# A nanobody against an HD domain-containing protein from Corynebacterium

The starting design was a 123-residue nanobody that met its target, an HD domain-containing protein from Corynebacterium, through its CDR3 loop. All structures and binding effects described here, however plausible, are computed predictions and were not measured.

Target sequence: MNTWLATAERVARAAHADQVDKAQEPYIHHPERVARITAGITPSEEARAAAWLHDVLEDTVVTSADLRDVGIPETVIEVVELLTRGETEDIDSYIKRLRGHPLARAVKVADLVDNSSPVRLDALPAADHERLRAKYHRMWALLLDTAPAF

Starting design: QVQLQESGGGLVQAGDSLRLSCAASGRTSSIYMMGWFRQAPGKEREFVAASGSNTYYADSVKGRFTISRNNAKNTVYLQMNSLKPEDTAVYYCVATELNLSRLFSYLQFYAYWGQGTQVTVSS

Backbone model:
Amino acid sequence: MNTWLATAERVARAAHADQVDKAQEPYIHHPERVARITAGITPSEEARAAAWLHDVLEDTVVTSADLRDVGIPETVIEVVELLTRGETEDIDSYIKRLRGHPLARAVKVADLVDNSSPVRLDALPAADHERLRAKYHRMWALLLDTAPAF
Amino acid sequence: QVQLQESGGGLVQAGDSLRLSCAASGRTSSIYMMGWFRQAPGKEREFVAASGSNTYYADSVKGRFTISRNNAKNTVYLQMNSLKPEDTAVYYCVATELNLSRLFSYLQFYAYWGQGTQVTVSS
């Protein structure tokens, strides 16, 4: 494992250390699974590092400057920034802007595979099931739409 | 794979000085920063000081405490002057492989922790 890929894992584990997911499991298990799934999609170590870090900017005190300071490459930071949804950004705009970057797309595919698994969805309160399934179905449709309008 | 051992704690009176030491052993070449957190009875652990490429201090100890390192011995020191009853706590040595320029006060970014040494300051 190269130095900055190991650093990405360490930062993610530290930043998410006290967080839980909606099913009350340690949140770090999600970035860990996404990194594993990403490794099955692409050999890119930048994509794996970005998978570890993909929620760090959105959900923790860590900033892009902090990532730079600990030695995360700019190529990885760019992918993490693309994967970070703006506070007022609608889902369509978010997916359309990230899907053009091969590594961001690969990580987002891995993220959706993990988030939309039946085990994870069925572990959530019933009130969330239909809303989340519809959300993820729309994200899948937009992400898999790679044909330009020519 | 890094072990930290504190020493130098004890019982002192307000206004006294005390010097804490912490020796690192094991895979010490990976250590970037070393420092100190403390925990008073019934309170959360709080940042005291850290030394890496720069030195950092909590506002409550600035001017009274000085952190220093002997890199050849993999040892960090905390010189605590003008001690107050409010400084009473268990003091933990900490270390990390990360360059924590802004994140130095967040305990989750320190992978290695000592067992702690008690400092008691009586009035």
């Amino acid at each position: 494992m190269n130095t900055w890929l190991a650093t990405a894992e360490r930062v993610a584990r530290a930043a998410h250390a006290d967080q839980v997911d909606k099913a009350q499991e340690p949140y770090i298990h999600h970035p860990e699974r996404v990194a594993r799934i990403t490794a099955g999609i692409t050999p890119s170590e930048e994509a794996r590092a970005a998978a570890w870090l993909h929620d760090v900017l959105e959900d923790t005190v860590v900033t892009s400057a902090d990532l730079r300071d600990v030695g995360i490459p700019e190529t990885v930071i760019e992918v993490v920034e693309l994967l970070t949804r703006g506070e007022t950004e609608d889902i369509d705009s978010y997916i359309k802007r990230l899907r053009g970057h091969p590594l961001a797309r690969a990580v987002k595919v891995a993220d959706l595979v993990d988030n939309s698994s039946p085990v994870r969805l069925d572990a959530l309160p019933a009130a969330d099931h239909e809303r989340l399934r519809a959300k993820y179905h729309r994200m899948w449709a937009l992400l898999l739409d790679t044909a330009p309008a020519f | 794979q890094v072990q930290l051992q504190e020493s130098g704690g004890g019982l002192v009176q307000a206004g006294d000085s005390l010097r804490l030491s912490c020796a690192a052993s094991g895979r010490t070449s990976s250590i970037y920063m070393m420092g100190w957190f403390r925990q008073a009875p019934g309170k959360e652990r709080e940042f005291v000081a850290a030394s890496g490429s720069n030195t950092y201090y909590a506002d409550s100890v600035k001017g009274r405490f000085t952190i220093s390192r002997n890199n050849a011995k993999n040892t960090v020191y905390l010189q605590m002057n003008s001690l107050k009853p409010e400084d009473t706590a268990v003091y933990y040595c900490v270390a990390t492989e990360l360059n924590l320029s802004r994140l130095f006060s967040y305990l989750q970014f320190y992978a290695y922790w000592g067992q702690g040494t008690q400092v008691t300051v009586s009035s």

Numbering runs sequentially along each chain and follows no antibody scheme. CDR3 lay across two helical stretches and a loop of the target. On the first helix, binder Leu98 rested against target Val11, and binder Gln108 against Ala14. Binder Phe109 spanned Ala14, Ala15 and the loop residue Val62, while binder Tyr106 leaned on Val61. On the second helix, target Asp66 formed a salt bridge with binder Arg102 and touched binder Leu103. Target Asp69 made hydrogen bonds with binder Ser101 and, through its backbone, with binder Asn99.

Each trial made one change to the parent sequence, meaning the best binder design up to that point.

Trial 1. For the Leu103Phe variant, the predicted affinity declined. Leucine had rested against target Asp66, whereas the variant could not be placed reliably. A rigid aromatic ring may have been too bulky there.

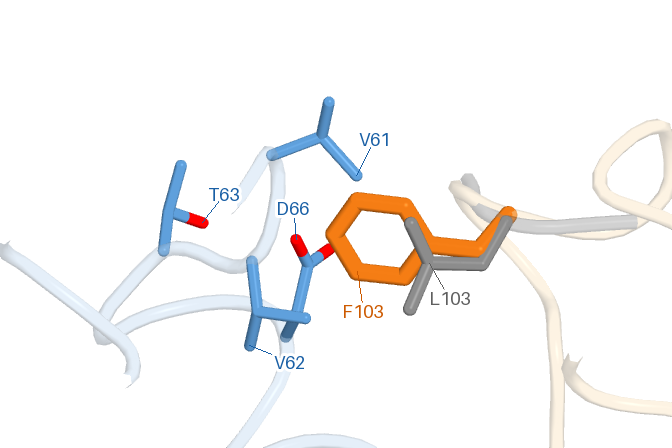
Leu103Phe is overlaid on the parent pose, with the old side chain gray, the new one orange, and target Val61, Val62, Thr63 and Asp66 blue. The close-ups each come from a single predicted structure, whose polar contacts are dashed; the text follows the consensus of the predictions, so the two can differ.

Trial 2. Gln108Trp weakened the modelled binding. Glutamine had lain against target Ala14, and with tryptophan no dependable arrangement emerged. Alanine offers only a methyl group, which may have been a poor seat for a large indole.

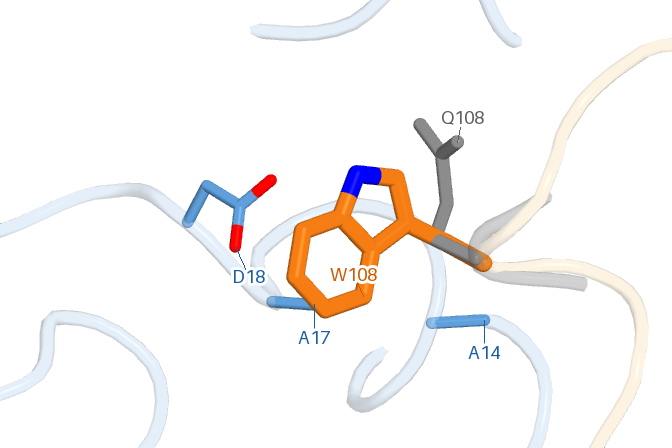
Gln108Trp is overlaid on the parent pose near target Ala14, Ala17 and Asp18.

Trial 3. The Gln108Met variant was predicted to bind the target less well. The contact with target Ala14 again gave way to an uncertain placement. Methionine is close to glutamine in size, which suggested that the polar amide mattered as well as the fit.

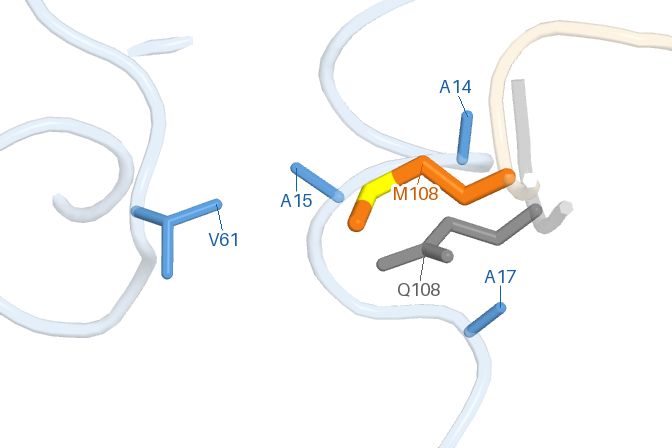
Gln108Met is shown with target Ala14, Ala15, Ala17 and Val61.

Trial 4. Consider Arg102Ile. Relative to the parent sequence, the computed affinity was lowered. Arginine had formed a salt bridge with target Asp66, which a short, uncharged isoleucine cannot make. That loss was a likely cause, although the variant's own contacts could not be established.

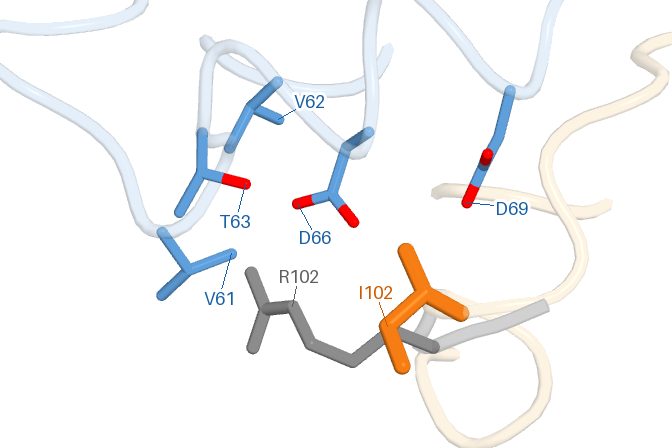
Arg102Ile is overlaid on the parent pose near target Val61, Thr63, Asp66 and Asp69.

Trial 5. For the Tyr106Arg variant, the predicted affinity held about steady. Both side chains lay against target Val61, so arginine's methylene groups may have stood in for the ring. With no clear gain, tyrosine stayed.

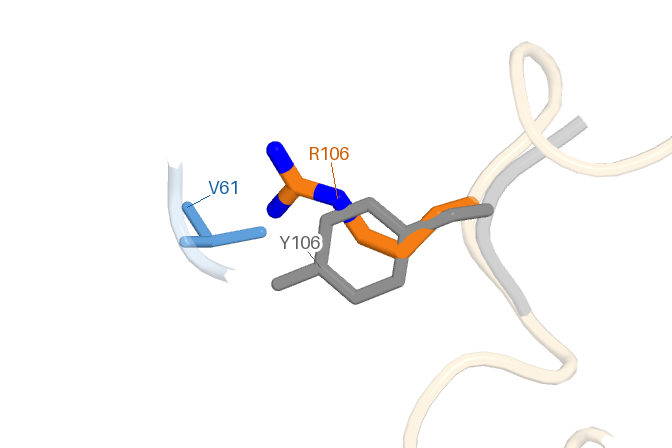
Tyr106Arg is shown beside target Val61.

Trial 6. Met33Leu weakened the predicted binding. This CDR1 methionine had no lasting contact with the target, yet the variant lacked a well-defined binding position. The contacts did not explain the result.

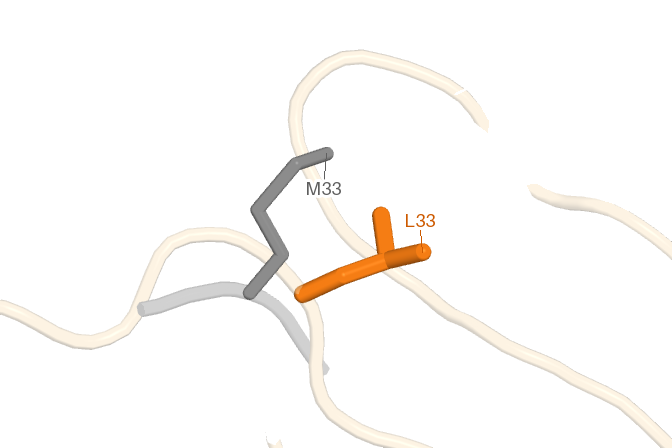
Met33Leu is shown with no target residue close enough to be drawn.

Trial 7. The Leu98Ile variant was expected to bind the target less well. Leucine had nestled against target Val11, but its isomer gave no trustworthy pose. The two are similarly hydrophobic, so shape was the likelier issue: isoleucine branches closer to the backbone. The parent sequence was still the starting design.

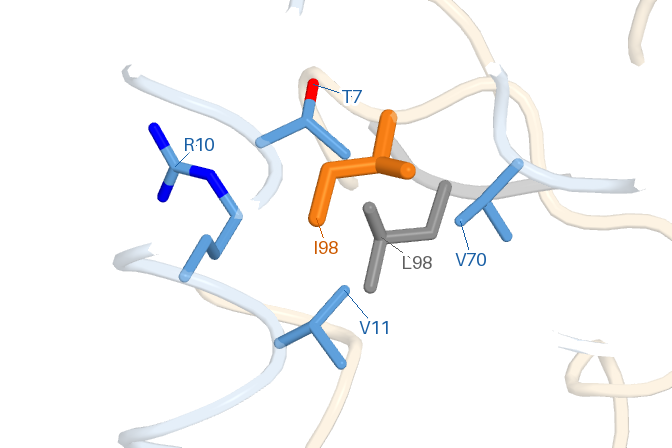
Leu98Ile is shown among target Thr7, Arg10, Val11 and Val70.

Trial 8. Consider Glu97Asp. Relative to the parent sequence, the predicted affinity was raised. Glutamate at this CDR3 position had only grazed target Arg10, whereas aspartate formed a salt bridge with it. The charge was unchanged, so removing one methylene presumably placed the carboxylate better against the arginine. Asp97 was carried forward.

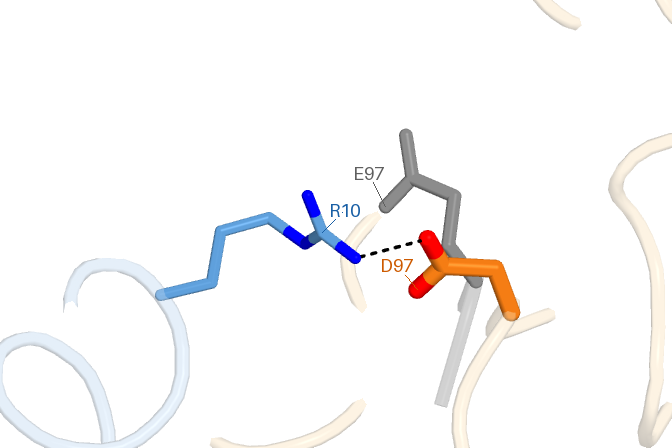
Glu97Asp is shown beside target Arg10.

Trial 9. For the Leu98Ala variant, the computed affinity declined sharply. In the new parent sequence, leucine touched target Val11 and Val70, one on each helix. The alanine variant could not be positioned with confidence, plausibly because a lone methyl group could not cover that hydrophobic surface.

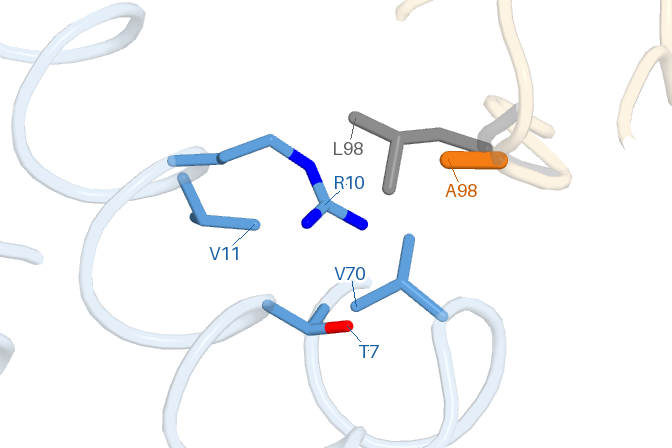
Leu98Ala is overlaid on the parent pose among target Thr7, Arg10, Val11 and Val70.

Trial 10. Ser101Lys greatly improved the predicted binding. Serine's hydrogen bond to target Asp69 gave way to lysine lying against the same residue, and binder Leu98 lost its contact with target Val70. A positive charge near this acidic stretch could account for the gain, although no salt bridge from the lysine was seen. Lys101 joined Asp97 in the parent sequence.

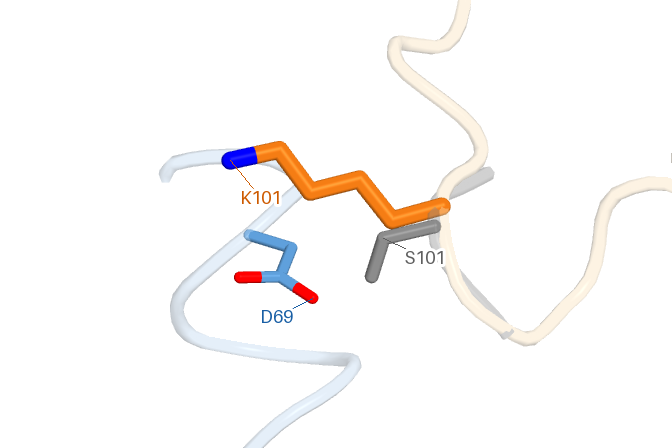
Ser101Lys is shown beside target Asp69.

Trial 11. The Gln108Asn variant was predicted to bind the target far less well. Glutamine had still been touching target Ala14, while asparagine left the complex ill defined. The amide survived on a shorter stalk, so, taken with trials 2 and 3, this suggested that both glutamine's reach and its polar tip mattered.

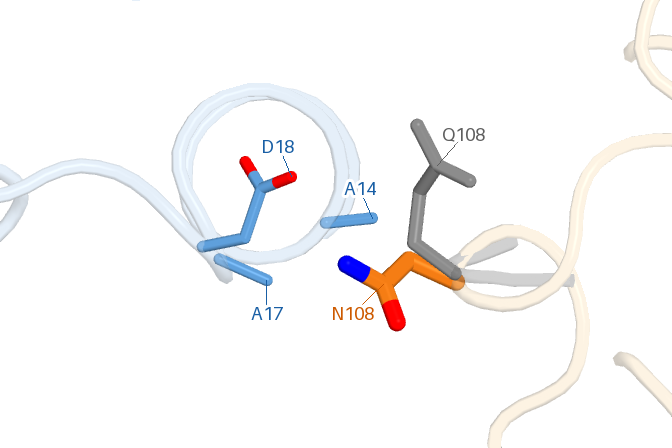
Gln108Asn is overlaid on the parent pose near target Ala14, Ala17 and Asp18.

Trial 12. Consider Leu103Tyr. Relative to the parent sequence, the modelled affinity was much lower. Leucine had sat against target Asp66, and although tyrosine could in principle donate a hydrogen bond there, no convincing pose appeared. As with phenylalanine, the ring may not have fitted.

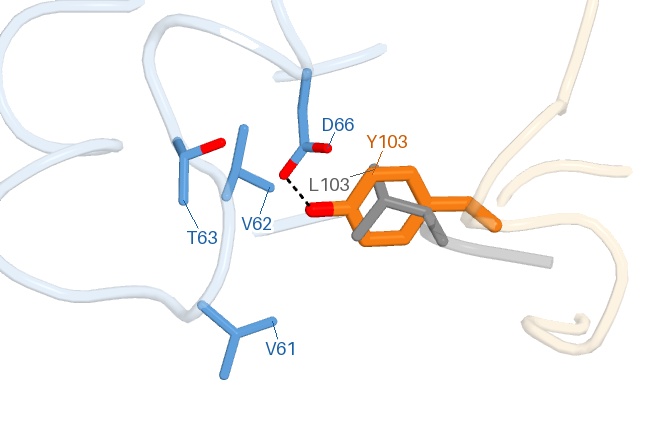
Leu103Tyr is shown with target Val61, Val62, Thr63 and Asp66.

Trial 13. For the Leu100Ile variant, the predicted affinity improved. Leucine had made no consistent target contact, and isoleucine only brushed target Val70. Nearby, binder Leu98 gained packing against target Arg10, while binder Asp97 lost its packing there but kept the salt bridge. With so little direct contact, the gain may have come from the branched side chain adjusting the shape of CDR3. Ile100 was carried forward.

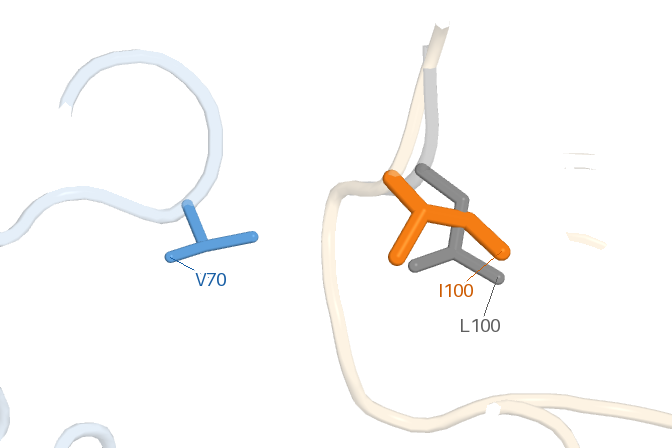
Leu100Ile is shown beside target Val70.

Trial 14. Phe109Met greatly weakened the computed binding. The ring had covered target Ala14, Ala15 and Val62, but methionine reached only Ala14. Elsewhere, binder Leu98 moved from target Val11 to Val70, and binder Ile100 picked up target Val11 and Asp66. Binder Lys101 and Leu103 lost their packing against target Asp69 and Asp66, respectively. The broad, flat ring seemed to have held the whole loop in register.

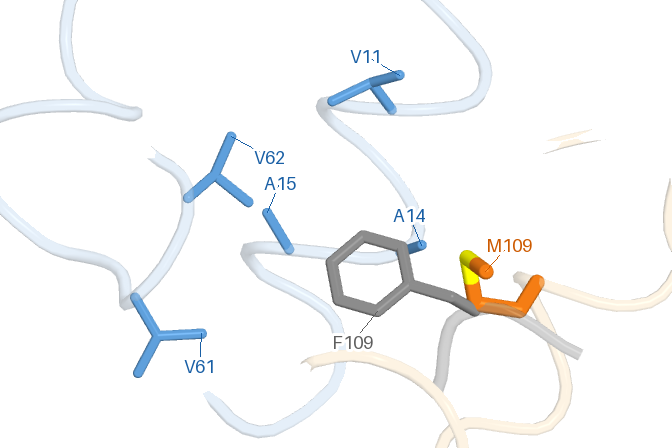
Phe109Met is shown among target Val11, Ala14, Ala15, Val61 and Val62.

Trial 15. The Lys101Asp variant was expected to bind the target far less well. Lysine had lain against target Asp69, whereas aspartate found no stable partner. Binder Asn99 settled against Asp69, and binder Leu98 came off target Val11. Repulsion between the two carboxylates was a reasonable explanation, consistent with lysine having outperformed neutral serine.

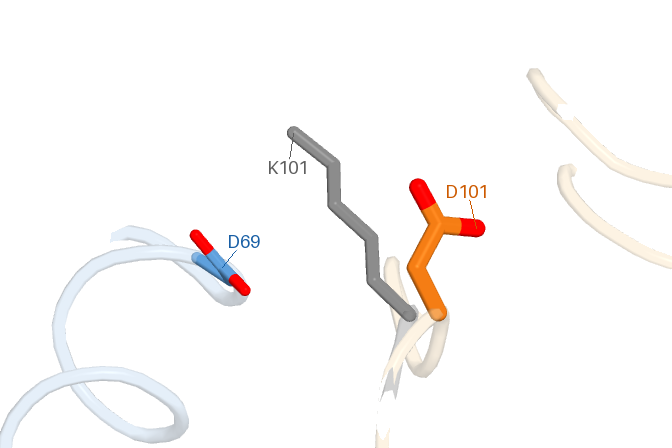
Lys101Asp is shown beside target Asp69.

Trial 16. Consider Asn99Asp. Relative to the parent sequence, the predicted affinity was greatly lowered. Both side chains only skimmed target Asp69 and Val70, but neighbouring binder Leu98 lost its hold on target Arg10 and Val11. Because the change added a negative charge with almost no difference in shape, repulsion from Asp69 may have displaced this part of the loop.

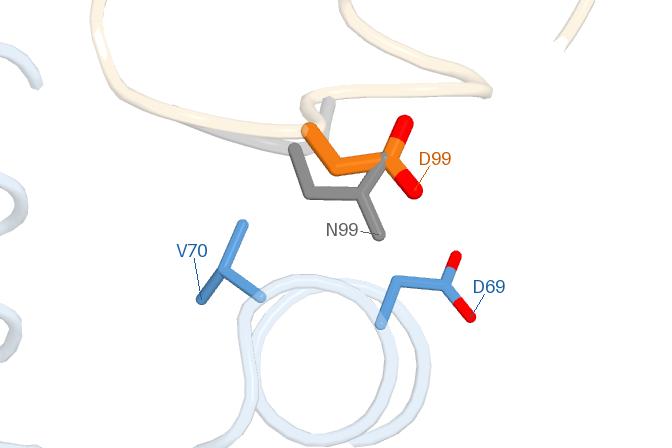
Asn99Asp is shown with target Asp69 and Val70.

Trial 17. For the Arg102Gln variant, the modelled affinity declined steeply. Arginine had made both a salt bridge to target Asp66 and a hydrogen bond to the backbone of target Val61. Glutamine kept neither and hardly reached Asp66, and a new contact between binder Leu103 and target Val62 did not compensate. Together with trial 4, this pointed to a need for arginine's charge and length.

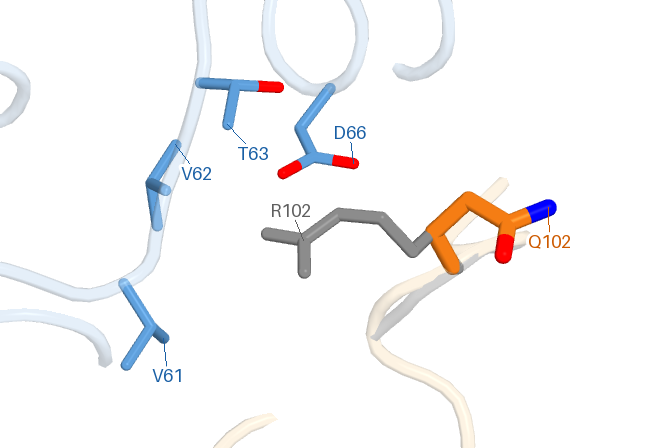
Arg102Gln is shown with target Val61, Val62, Thr63 and Asp66.

Trial 18. Leu98Asn severely weakened the predicted binding. Leucine had fitted against target Arg10 and Val11, whereas the variant had no reliable placement. Asparagine resembles leucine in outline but is polar. Alongside the isoleucine and alanine results, this implied that hydrophobicity, size and branching all counted here.

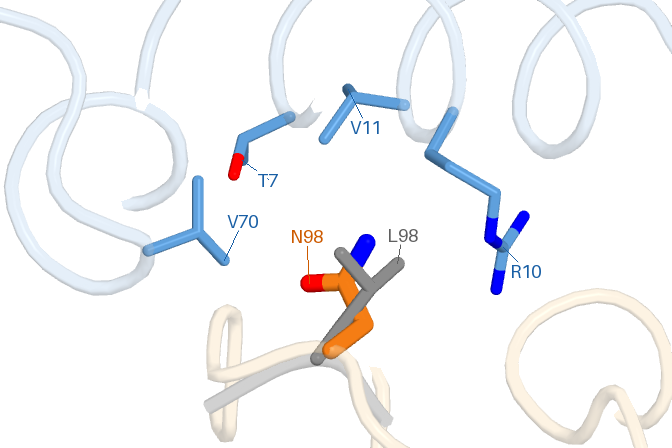
Leu98Asn is overlaid on the parent pose among target Thr7, Arg10, Val11 and Val70.

The best design overall was Glu97Asp + Leu100Ile + Ser101Lys, reached in trial 13. It was predicted to bind far better than the starting design, and its interface was modelled with confidence.

Final design: QVQLQESGGGLVQAGDSLRLSCAASGRTSSIYMMGWFRQAPGKEREFVAASGSNTYYADSVKGRFTISRNNAKNTVYLQMNSLKPEDTAVYYCVATDLNIKRLFSYLQFYAYWGQGTQVTVSS

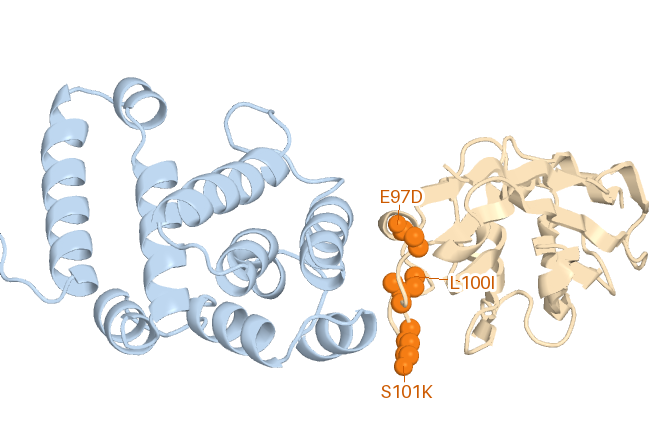
The whole final complex is shown with the target pale blue, the binder pale orange, and the side chains changed by Glu97Asp + Leu100Ile + Ser101Lys as orange spheres.

For this target, the predictions favored a CDR3 that combined well-fitted hydrophobic side chains with complementary charges. Binder Leu98 on target Arg10 and Val11, and binder Phe109 across target Ala14, Ala15 and Val62, appeared to be the anchors. The preferred charges were a short acid at binder position 97 facing target Arg10, lysine at 101 beside target Asp69, and arginine at 102 reaching target Asp66 and the Val61 backbone. Among the binder residues tried, isoleucine did best at 100, leucine at 103 and glutamine at 108, while 106 accepted either tyrosine or arginine.

The predictions argued against acids at binder positions 99 and 101, neutral replacements for Arg102, aromatic rings at 103, and giving up the ring at 109. They also discouraged assuming that a similar side chain would be a safe substitute, since Leu98Ile, Gln108Asn and even Met33Leu, away from the contact surface, all lowered the computed affinity.